Interviewer: The target is ribonuclease P protein component 2 from Methanobacteriales.

Target sequence: MKLKILPSSLRYKKRYIAFEIISELSLNRRDIINIIWDSCLKVYGECNVSKFRIWVTKLWCPPSLQHGRVMAGLLRCKRGEEKKVISALSLVSQYKGKRVVIHTLGVSGTMRAAMRKFILPLLKNSSGKLEK

Starting nanobody, numbered sequentially: QVQLVESGGGSVQAGGSLRLSCAASGSLSSLQTIAWFRQAPGKGREGVAVIEGGRTRYDAVKGRFTISQDNAKNTLYLQMNSLKPEDTAMYYCAADSDDFDLDLEELLLVMDYWGQGTQVTVSS

In silico complex, binder last:
């Protein structure tokens, strides 16, 4: 009996990118989607970006610091495209004339792994966040 | 987009019972994690019970509370028996479209939808 073939594309066609976004202004979900989408389009063009299958899955807003706005998030993309998406995120510097920075925390194949490795540590330690 | 509204709170003597309800505006069956949390005066919010992926888990209540859901009525319940004065708290319903396989303390940090809470007061 032949072992069944489990194509990785069926089980793991997605990658989760954990990120932190730091902004001078309060950002809602649509703002964050626009920031990410616009950066990807600027760098890669509509044809390539449509292949990324980008989806902002989850956002968390830890208690605001007096000096700025910090949010943690997970986005999902097609497996194999994560480096391109991360590159576009790293190029973000402003939105509506205000400063915005996105830090990639890490990549995982599952939401559970992304949560335990990257998101929960950030949320548990958000009060001590310093500029890097 | 889900709205959660709690009801059924009130005052009761120690040893008594209450059943809390949480009505959801969206389909409760599409949510993978649904839970009850509570916050006593002067204390942090803590987990009480959760249904995640069809499994129930409890914290700190030692078989006195039962979480259940009725998808036909789109309602989450918390049956609270043998109530003690230390159960006095604001009780919150929470939900999320994903299951995280996290403990209740961690779920507190990540749940998307929250109700406004219902007060439970247990007098001695």
């Amino acid at each position: 009996m032949k072992l069944k073939i489990l194509p990785s594309s069926l089980r793991y066609k997605k990658r989760y990118i954990a990120f932190e976004i730091i902004s001078e202004l309060s950002l809602n979900r649509r703002d964050i989607i626009n920031i990410i989408w616009d950066s990807c389009l600027k760098v890669y063009g509509e044809c390539n970006v449509s292949k990324f299958r980008i989806w902002v899955t989850k956002l968390w807003c830890p208690p605001s610091l007096q000096h700025g706005r910090v949010m943690a998030g997970l986005l999902r993309c097609k497996r194999g495209e994560e480096k391109k998406v991360i590159s576009a995120l790293s190029l973000v510097s402003q939105y509506k004339g205000k400063r915005v920075v996105i830090h990639t925390l890490g990549v995982s194949g599952t939401m559970r792994a992304a949560m335990r490795k990257f998101i929960l540590p950030l949320l548990k330690n958000s009060s001590g966040k310093l500029e890097k | 987009q889900v709205q959660l509204v709690e009801s059924g709170g009130g005052s009761v003597q120690a040893g008594g019972s209450l059943r809390l309800s949480c009505a959801a505006s969206g389909s409760l069956s599409s949510l993978q994690t649904i839970a009850w949390f509570r916050q006593a005066p002067g204390k942090g919010r803590e987990g009480v019970a959760v249904i995640e992926g069809g499994r129930t888990r409890y914290d700190a209540v030692k078989g006195r509370f039962t979480i259940s859901q009725d998808n036909a009525k789109n309602t989450l319940y918390l049956q609270m028996n043998s109530l003690k004065p230390e159960d006095t708290a604001m009780y919150y319903c929470a939900a999320d479209s994903d299951d995280f396989d996290l403990d209740l303390e961690e779920l507190l940090l990540v749940m998307d939808y929250w109700g406004q809470g219902t007060q439970v007061t247990v007098s001695s």

Every structure and binding outcome here is inferred by computation, and none is measured.

Does predicted binding rise after the first round's substitutions, Ser97 to Asn and Glu106 to Arg in the binder's CDR3?

Designer: No, it falls sharply. Ser97 only grazes the target's Lys58, but Glu106 forms salt bridges with target Arg116 and Lys124 and rests against Leu120. The variant has no reliable pose. I suspect charge repulsion at 106, though two residues change together.

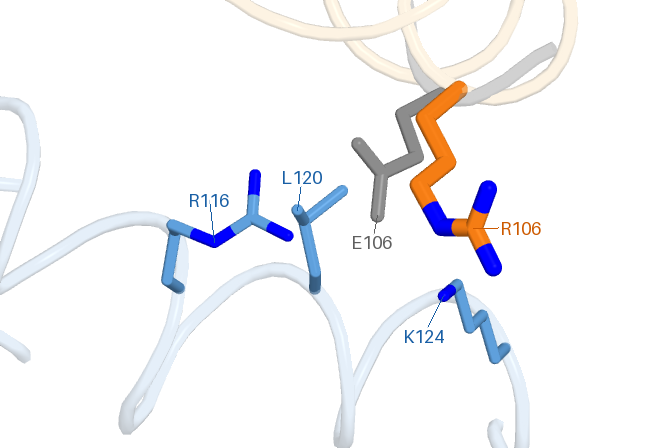
Glu106 to Arg, laid onto the earlier pose near Arg116, Leu120 and Lys124, with the old side chain gray, the new orange and target residues blue. These views use one predicted model apiece and draw its polar contacts as dashes; some don't hold up in repeat predictions, and the text doesn't count them.

Interviewer: Could Glu106 to Lys alone weaken the interaction?

Designer: Yes, it likely weakens it greatly, and again no dependable pose emerges. Lysine presumably faces repulsion from the two positive target residues that glutamate attracts.

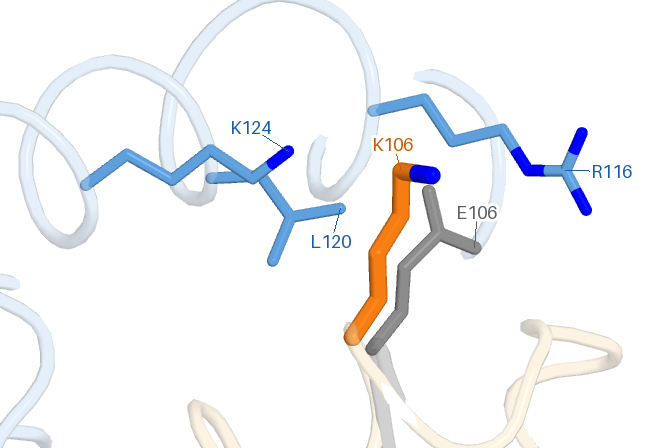
Glu106 to Lys, with target Arg116, Leu120 and Lys124.

Interviewer: How would you classify Leu102 to Trp with Glu106 to Gln?

Designer: Strongly affinity-reducing in the prediction, with no clear placement. Leu102, also in CDR3, lies against target Arg116 and Leu120, where tryptophan may be too bulky. Glutamine gives up the charge behind two salt bridges. Either could be responsible.

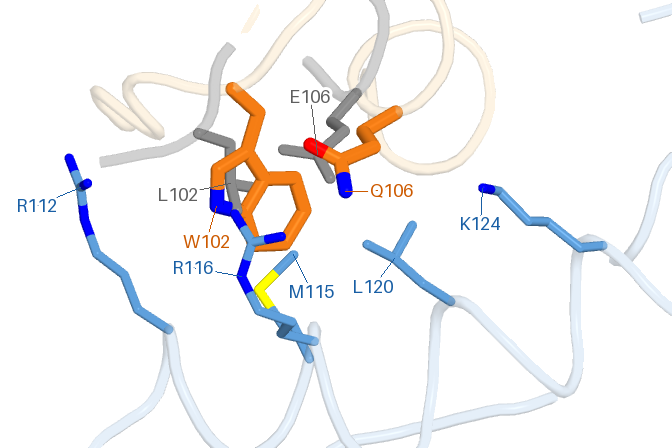
Leu102 to Trp and Glu106 to Gln, with target Arg116, Leu120 and Lys124.

Interviewer: Do Asp101 to Thr and Asp112 to Phe, both in CDR3, weaken or strengthen the grip?

Designer: They are predicted to weaken it, leaving the pose uncertain. The aspartates pair with target Arg112 and Lys58 respectively, and neither replacement can form a salt bridge. The starting design remains the current lead.

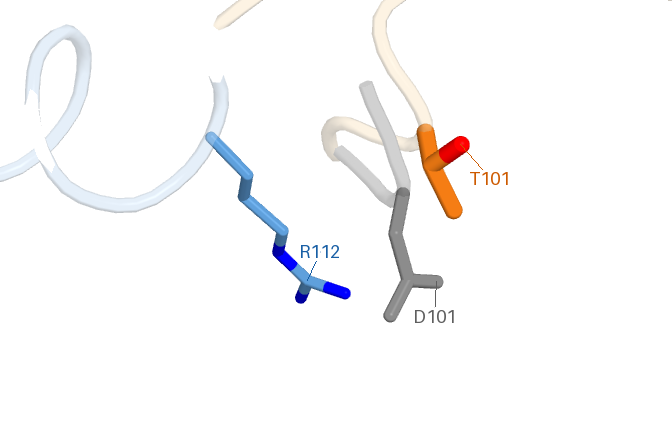
Asp101 to Thr, with target Arg112.

Interviewer: Does binding rise after the binder's Asp112 to Pro?

Designer: No, it stays about flat in the prediction. The pose moves, and proline has no lasting target contact, so the bridge to Lys58 seems dispensable by itself.

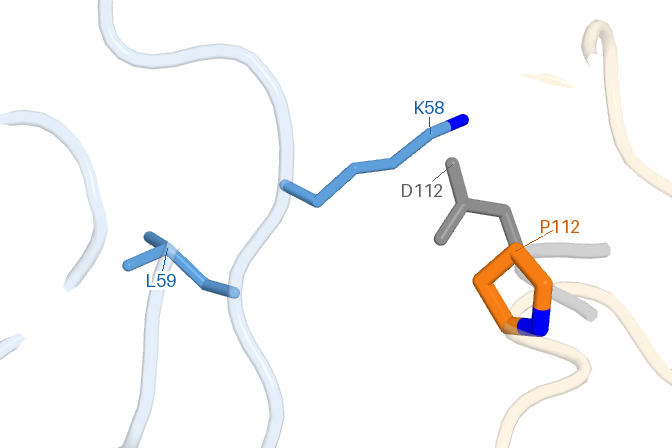
Asp112 to Pro, with target Lys58 and Leu59.

Interviewer: Could Asp112 to Thr weaken the interaction?

Designer: Unlikely; it should stay similar. Threonine only brushes target Lys58, the pose shifts, and the binder's Val110 loses its backbone hydrogen bond to target Trp60. The contacts don't explain why this costs so little.

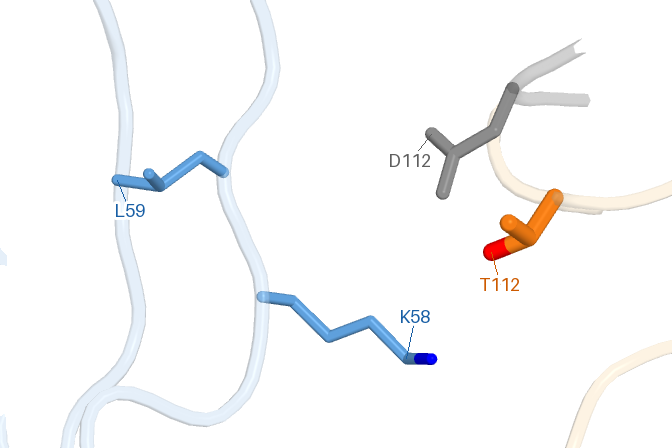
Asp112 to Thr, with target Lys58 and Leu59.

Interviewer: How would you classify Asp112 to Glu?

Designer: Affinity-enhancing, by prediction. The salt bridge to target Lys58 persists in a shifted pose. Glutamate's extra carbon may let the charges meet while the loop sits more comfortably. This becomes the current lead.

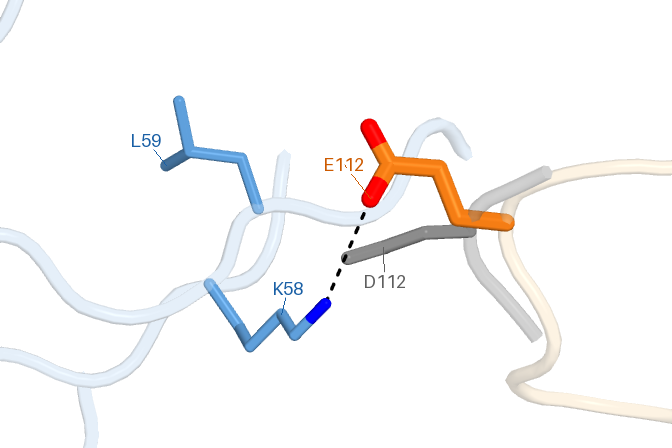
Asp112 to Glu, with target Lys58 and Leu59.

Interviewer: Does Asp101 to Gln weaken or strengthen that lead's grip?

Designer: Neither; the modelled grip is essentially unchanged. Aspartate has a salt bridge, a backbone hydrogen bond and packing with target Arg112, while glutamine hardly reaches it. Those contacts apparently add little overall. The lead keeps Asp101.

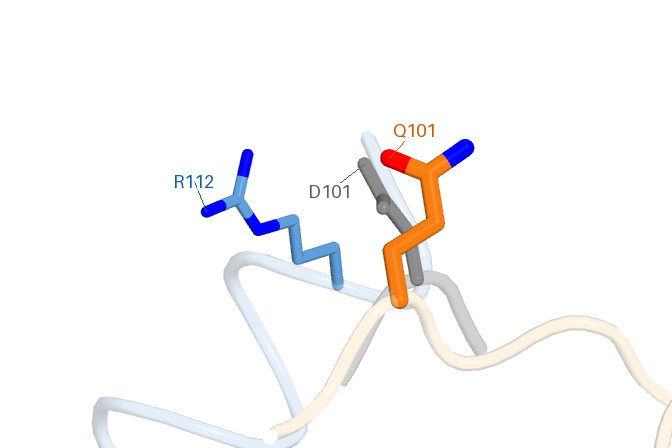
Asp101 to Gln, with target Arg112.

Interviewer: Does binding rise after Leu102 to Tyr with Glu112 to Ser?

Designer: No, predicted binding drops steeply, and no pose is trustworthy. Leu102 nestles against Met115, Arg116 and Leu120 on a target helix, and Glu112 bridges to Lys58. Since other uncharged residues are tolerated at 112, I suspect the bulky tyrosine, without proof.

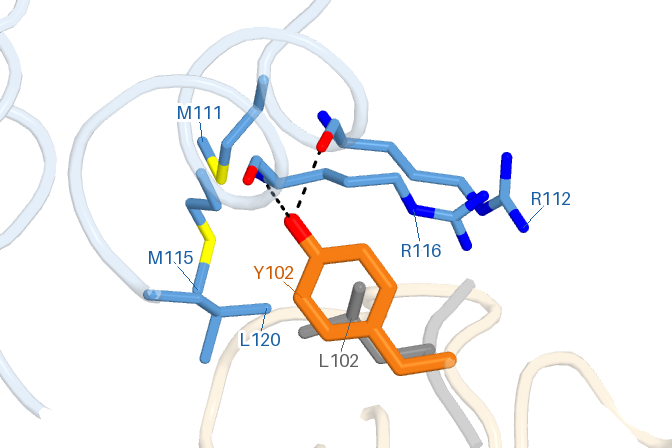
Leu102 to Tyr, with target Met115, Arg116 and Leu120.

Interviewer: Could Ser97 to Leu with Glu106 to Asp weaken the interaction?

Designer: Yes, it likely does. Leucine loses the hydrogen bond that serine makes to target Lys58 in this lead. The shorter aspartate still touches Leu120 but pairs with Lys124 instead of Arg116, and the binder's Asp101 loses its bridge to Arg112. Keeping the charge at 106 is not enough for this pair.

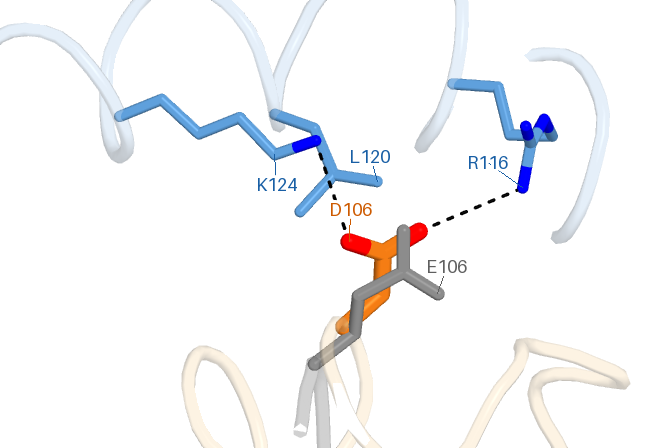
Glu106 to Asp, with target Arg116, Leu120 and Lys124.

Interviewer: How would you classify Glu52 to Asp in CDR2, with Asp98 to Tyr in CDR3?

Designer: Affinity-enhancing in the model. Position 52 makes no stable target contact either way. Tyr98 gives up aspartate's salt bridge to target Lys58, but still packs against Lys58 and Met111, and adds packing on Thr57 and a hydrogen bond to its backbone. The binder's Phe100 gains contact with Trp60, while Ser97 loses its hydrogen bond. The ring's broader surface plausibly helps, though it isn't tested alone. Both substitutions enter the current lead.

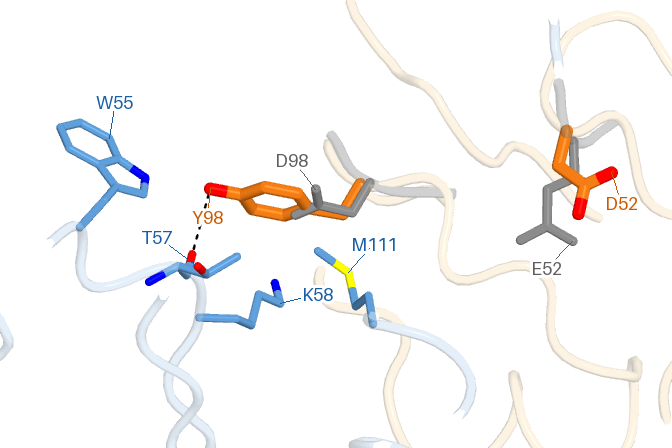
Asp98 to Tyr and Glu52 to Asp, with target Thr57, Lys58 and Met111.

Interviewer: Do Phe100 to Leu and Asp101 to Gln weaken or strengthen the grip?

Designer: They should strengthen it. Phe100 touches target Trp60, Met111 and Met115, whereas leucine keeps only Met115. Gln101 merely skims Arg112 and Arg116, giving up aspartate's backbone hydrogen bond. Target Leu120 gains contact with the binder's Val110 and loses it with Leu102, and Glu112 loses its salt bridge. These mostly lost contacts don't explain the gain, but both substitutions carry forward.

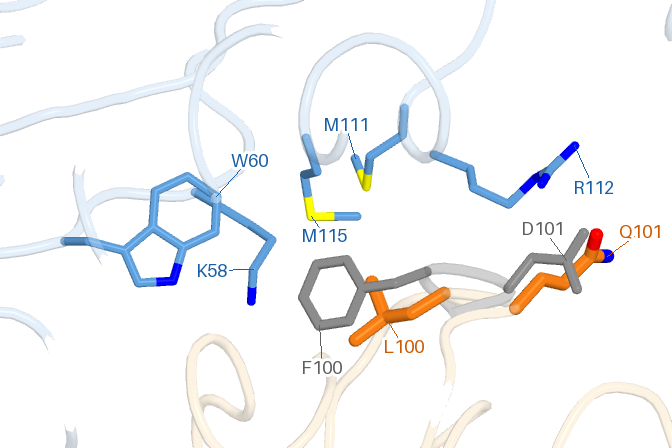
Phe100 to Leu and Asp101 to Gln, with target Trp60, Met111, Arg112 and Met115.

Interviewer: Does binding rise after Leu102 to Phe with Glu112 to Phe?

Designer: No, it is predicted to fall heavily. Phe102 adds target Arg112 and Leu120 to leucine's contacts with Met115 and Arg116, while the binder's position 112 only grazes Lys58 either way. Glu106 gains a bridge to Lys124, but Tyr98 stops packing on Thr57. The larger ring may displace the loop, despite touching more residues.

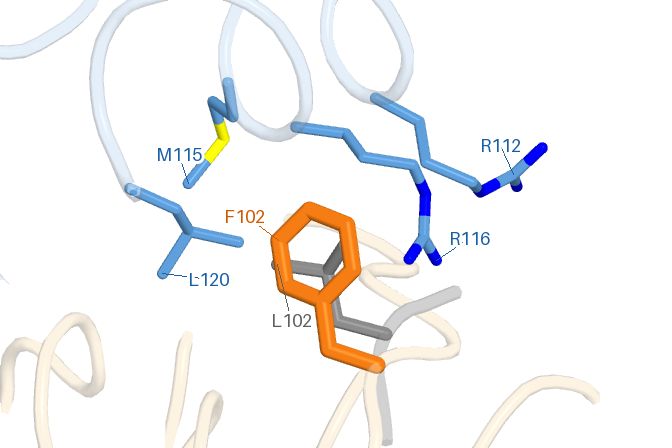
Leu102 to Phe, with target Arg112, Met115, Arg116 and Leu120.

Interviewer: Could Leu108 to Asp with Val110 to Ile, both in CDR3, weaken the interaction?

Designer: Unlikely; it should stay similar. Position 108 has no persistent target contact before or after. Isoleucine preserves valine's backbone hydrogen bond to target Trp60 and its packing on Trp60 and Leu120, and adds Met115. An extra carbon seems to fit, but the lead is unchanged.

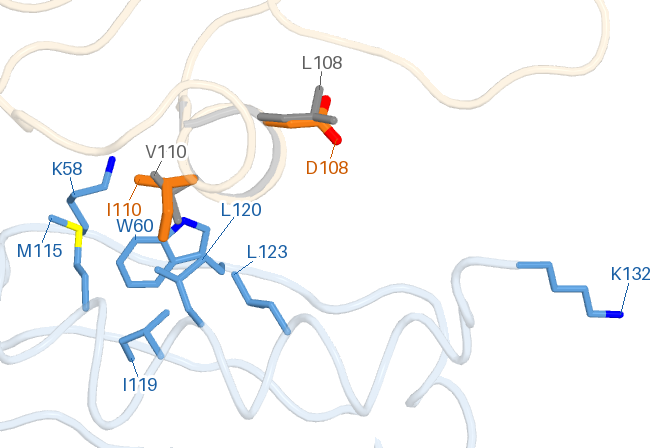
Val110 to Ile and Leu108 to Asp, with target Trp60, Met115 and Leu120.

Interviewer: How would you classify Leu108 to Ser with Val110 to Met?

Designer: Markedly affinity-reducing, as computed. Position 108 again makes no regular contact. Methionine keeps valine's contacts and extends to target Met115 and Ile119, while the binder's Leu102 loses Met115. The longer chain may crowd its neighbour, though serine could also affect the loop.

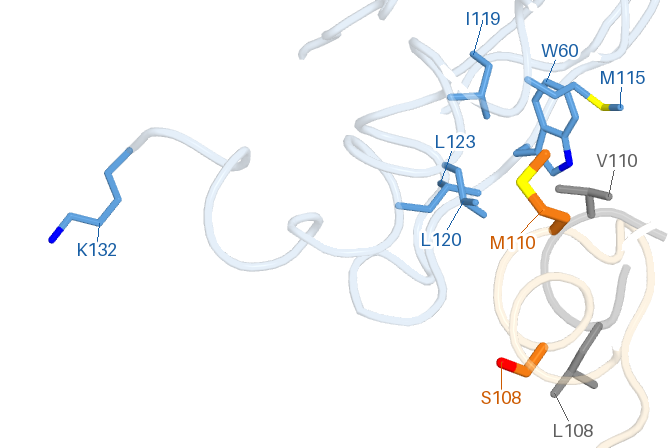
Val110 to Met and Leu108 to Ser, with target Trp60, Met115, Ile119 and Leu120.

Interviewer: Do Leu100 to Ile and Leu102 to Ile weaken or strengthen the grip?

Designer: They are expected to weaken it greatly. Position 100 still touches target Met115, while 102 keeps Arg116 and trades Met115 for Leu120. The binder's Val110 loses Leu120, and Glu106 gains a bridge to Lys124. Size is unchanged, so branching nearer the backbone may distort the fit.

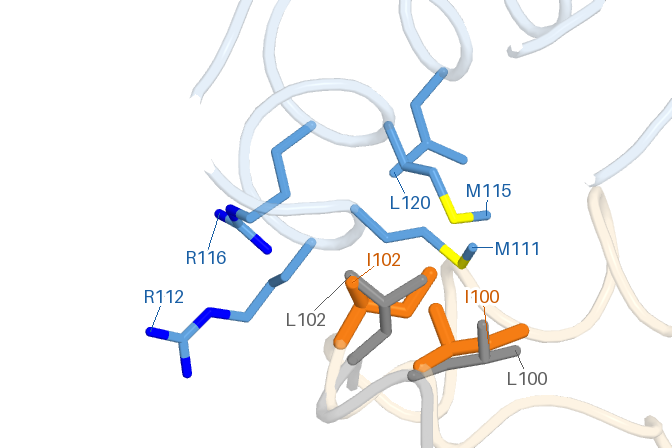
Leu100 to Ile and Leu102 to Ile, with target Met115, Arg116 and Leu120.

Interviewer: Does binding rise after Leu100 to Tyr with Val110 to Trp?

Designer: No, predicted binding falls a long way, with no credible pose. Two large rings probably overfill the space where leucine meets target Met115 and valine meets Trp60 and Leu120. I can't separate their effects.

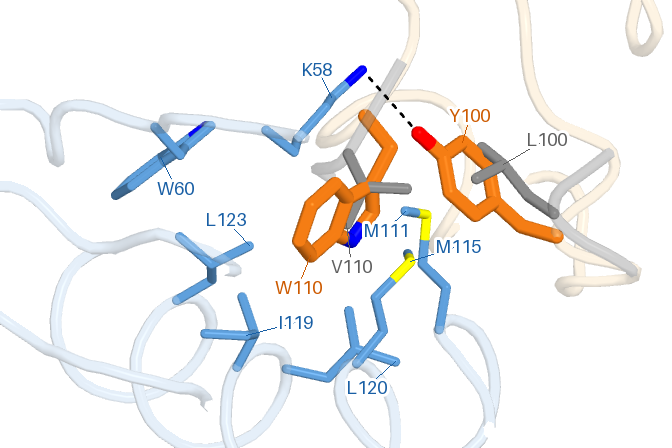
Leu100 to Tyr and Val110 to Trp, with target Trp60, Met115 and Leu120.

Interviewer: Could Val110 to Thr with Glu112 to Leu weaken the interaction?

Designer: Yes, it likely weakens it severely. Threonine touches target Met115 and Leu120 but loses both the packing and the backbone hydrogen bond with Trp60. Leu112, like glutamate, scarcely meets Lys58. A polar hydroxyl may suit this hydrophobic patch poorly, though that substitution isn't isolated.

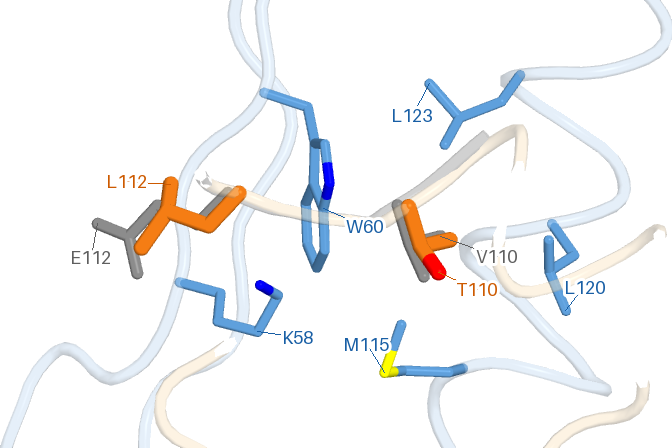
Val110 to Thr and Glu112 to Leu, with target Lys58, Trp60, Met115 and Leu120.

Interviewer: Which design is best overall?

Designer: The lead from round twelve, carrying Glu52 to Asp, Asp98 to Tyr, Phe100 to Leu, Asp101 to Gln and Asp112 to Glu. It is predicted to bind far better than the start, with a moderately confident interface.

Final sequence: QVQLVESGGGSVQAGGSLRLSCAASGSLSSLQTIAWFRQAPGKGREGVAVIDGGRTRYDAVKGRFTISQDNAKNTLYLQMNSLKPEDTAMYYCAADSYDLQLDLEELLLVMEYWGQGTQVTVSS

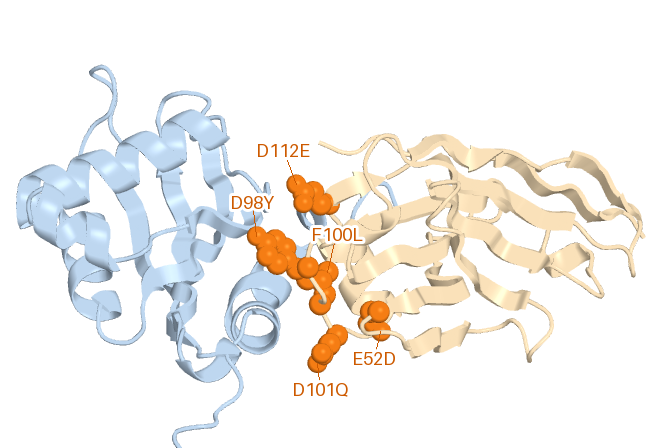
The final complex, with the target pale blue, the binder pale orange and side chains differing from the start as orange spheres.

Interviewer: What does this target want from a binder?

Designer: The predictions favor a CDR3 with closely fitting hydrophobic residues flanked by acids. The binder's Asp96 pairs with target Lys58, and Glu106 with Arg116. Tyr98 covers target Thr57, Lys58 and Met111. Leucines at 100, 102 and 109 lie along the target's helical face from Met115 to Lys124. Position 110 suits valine or isoleucine, packing against Trp60 and Leu120 with a backbone hydrogen bond to Trp60.

Binder positions 101 and 112 are more forgiving, although glutamate improves on aspartate at 112. The predictions argue against a positive charge at 106 and, on evidence from paired substitutions, against aromatics at 102, isoleucines at both 100 and 102, and long, bulky or polar side chains at 110.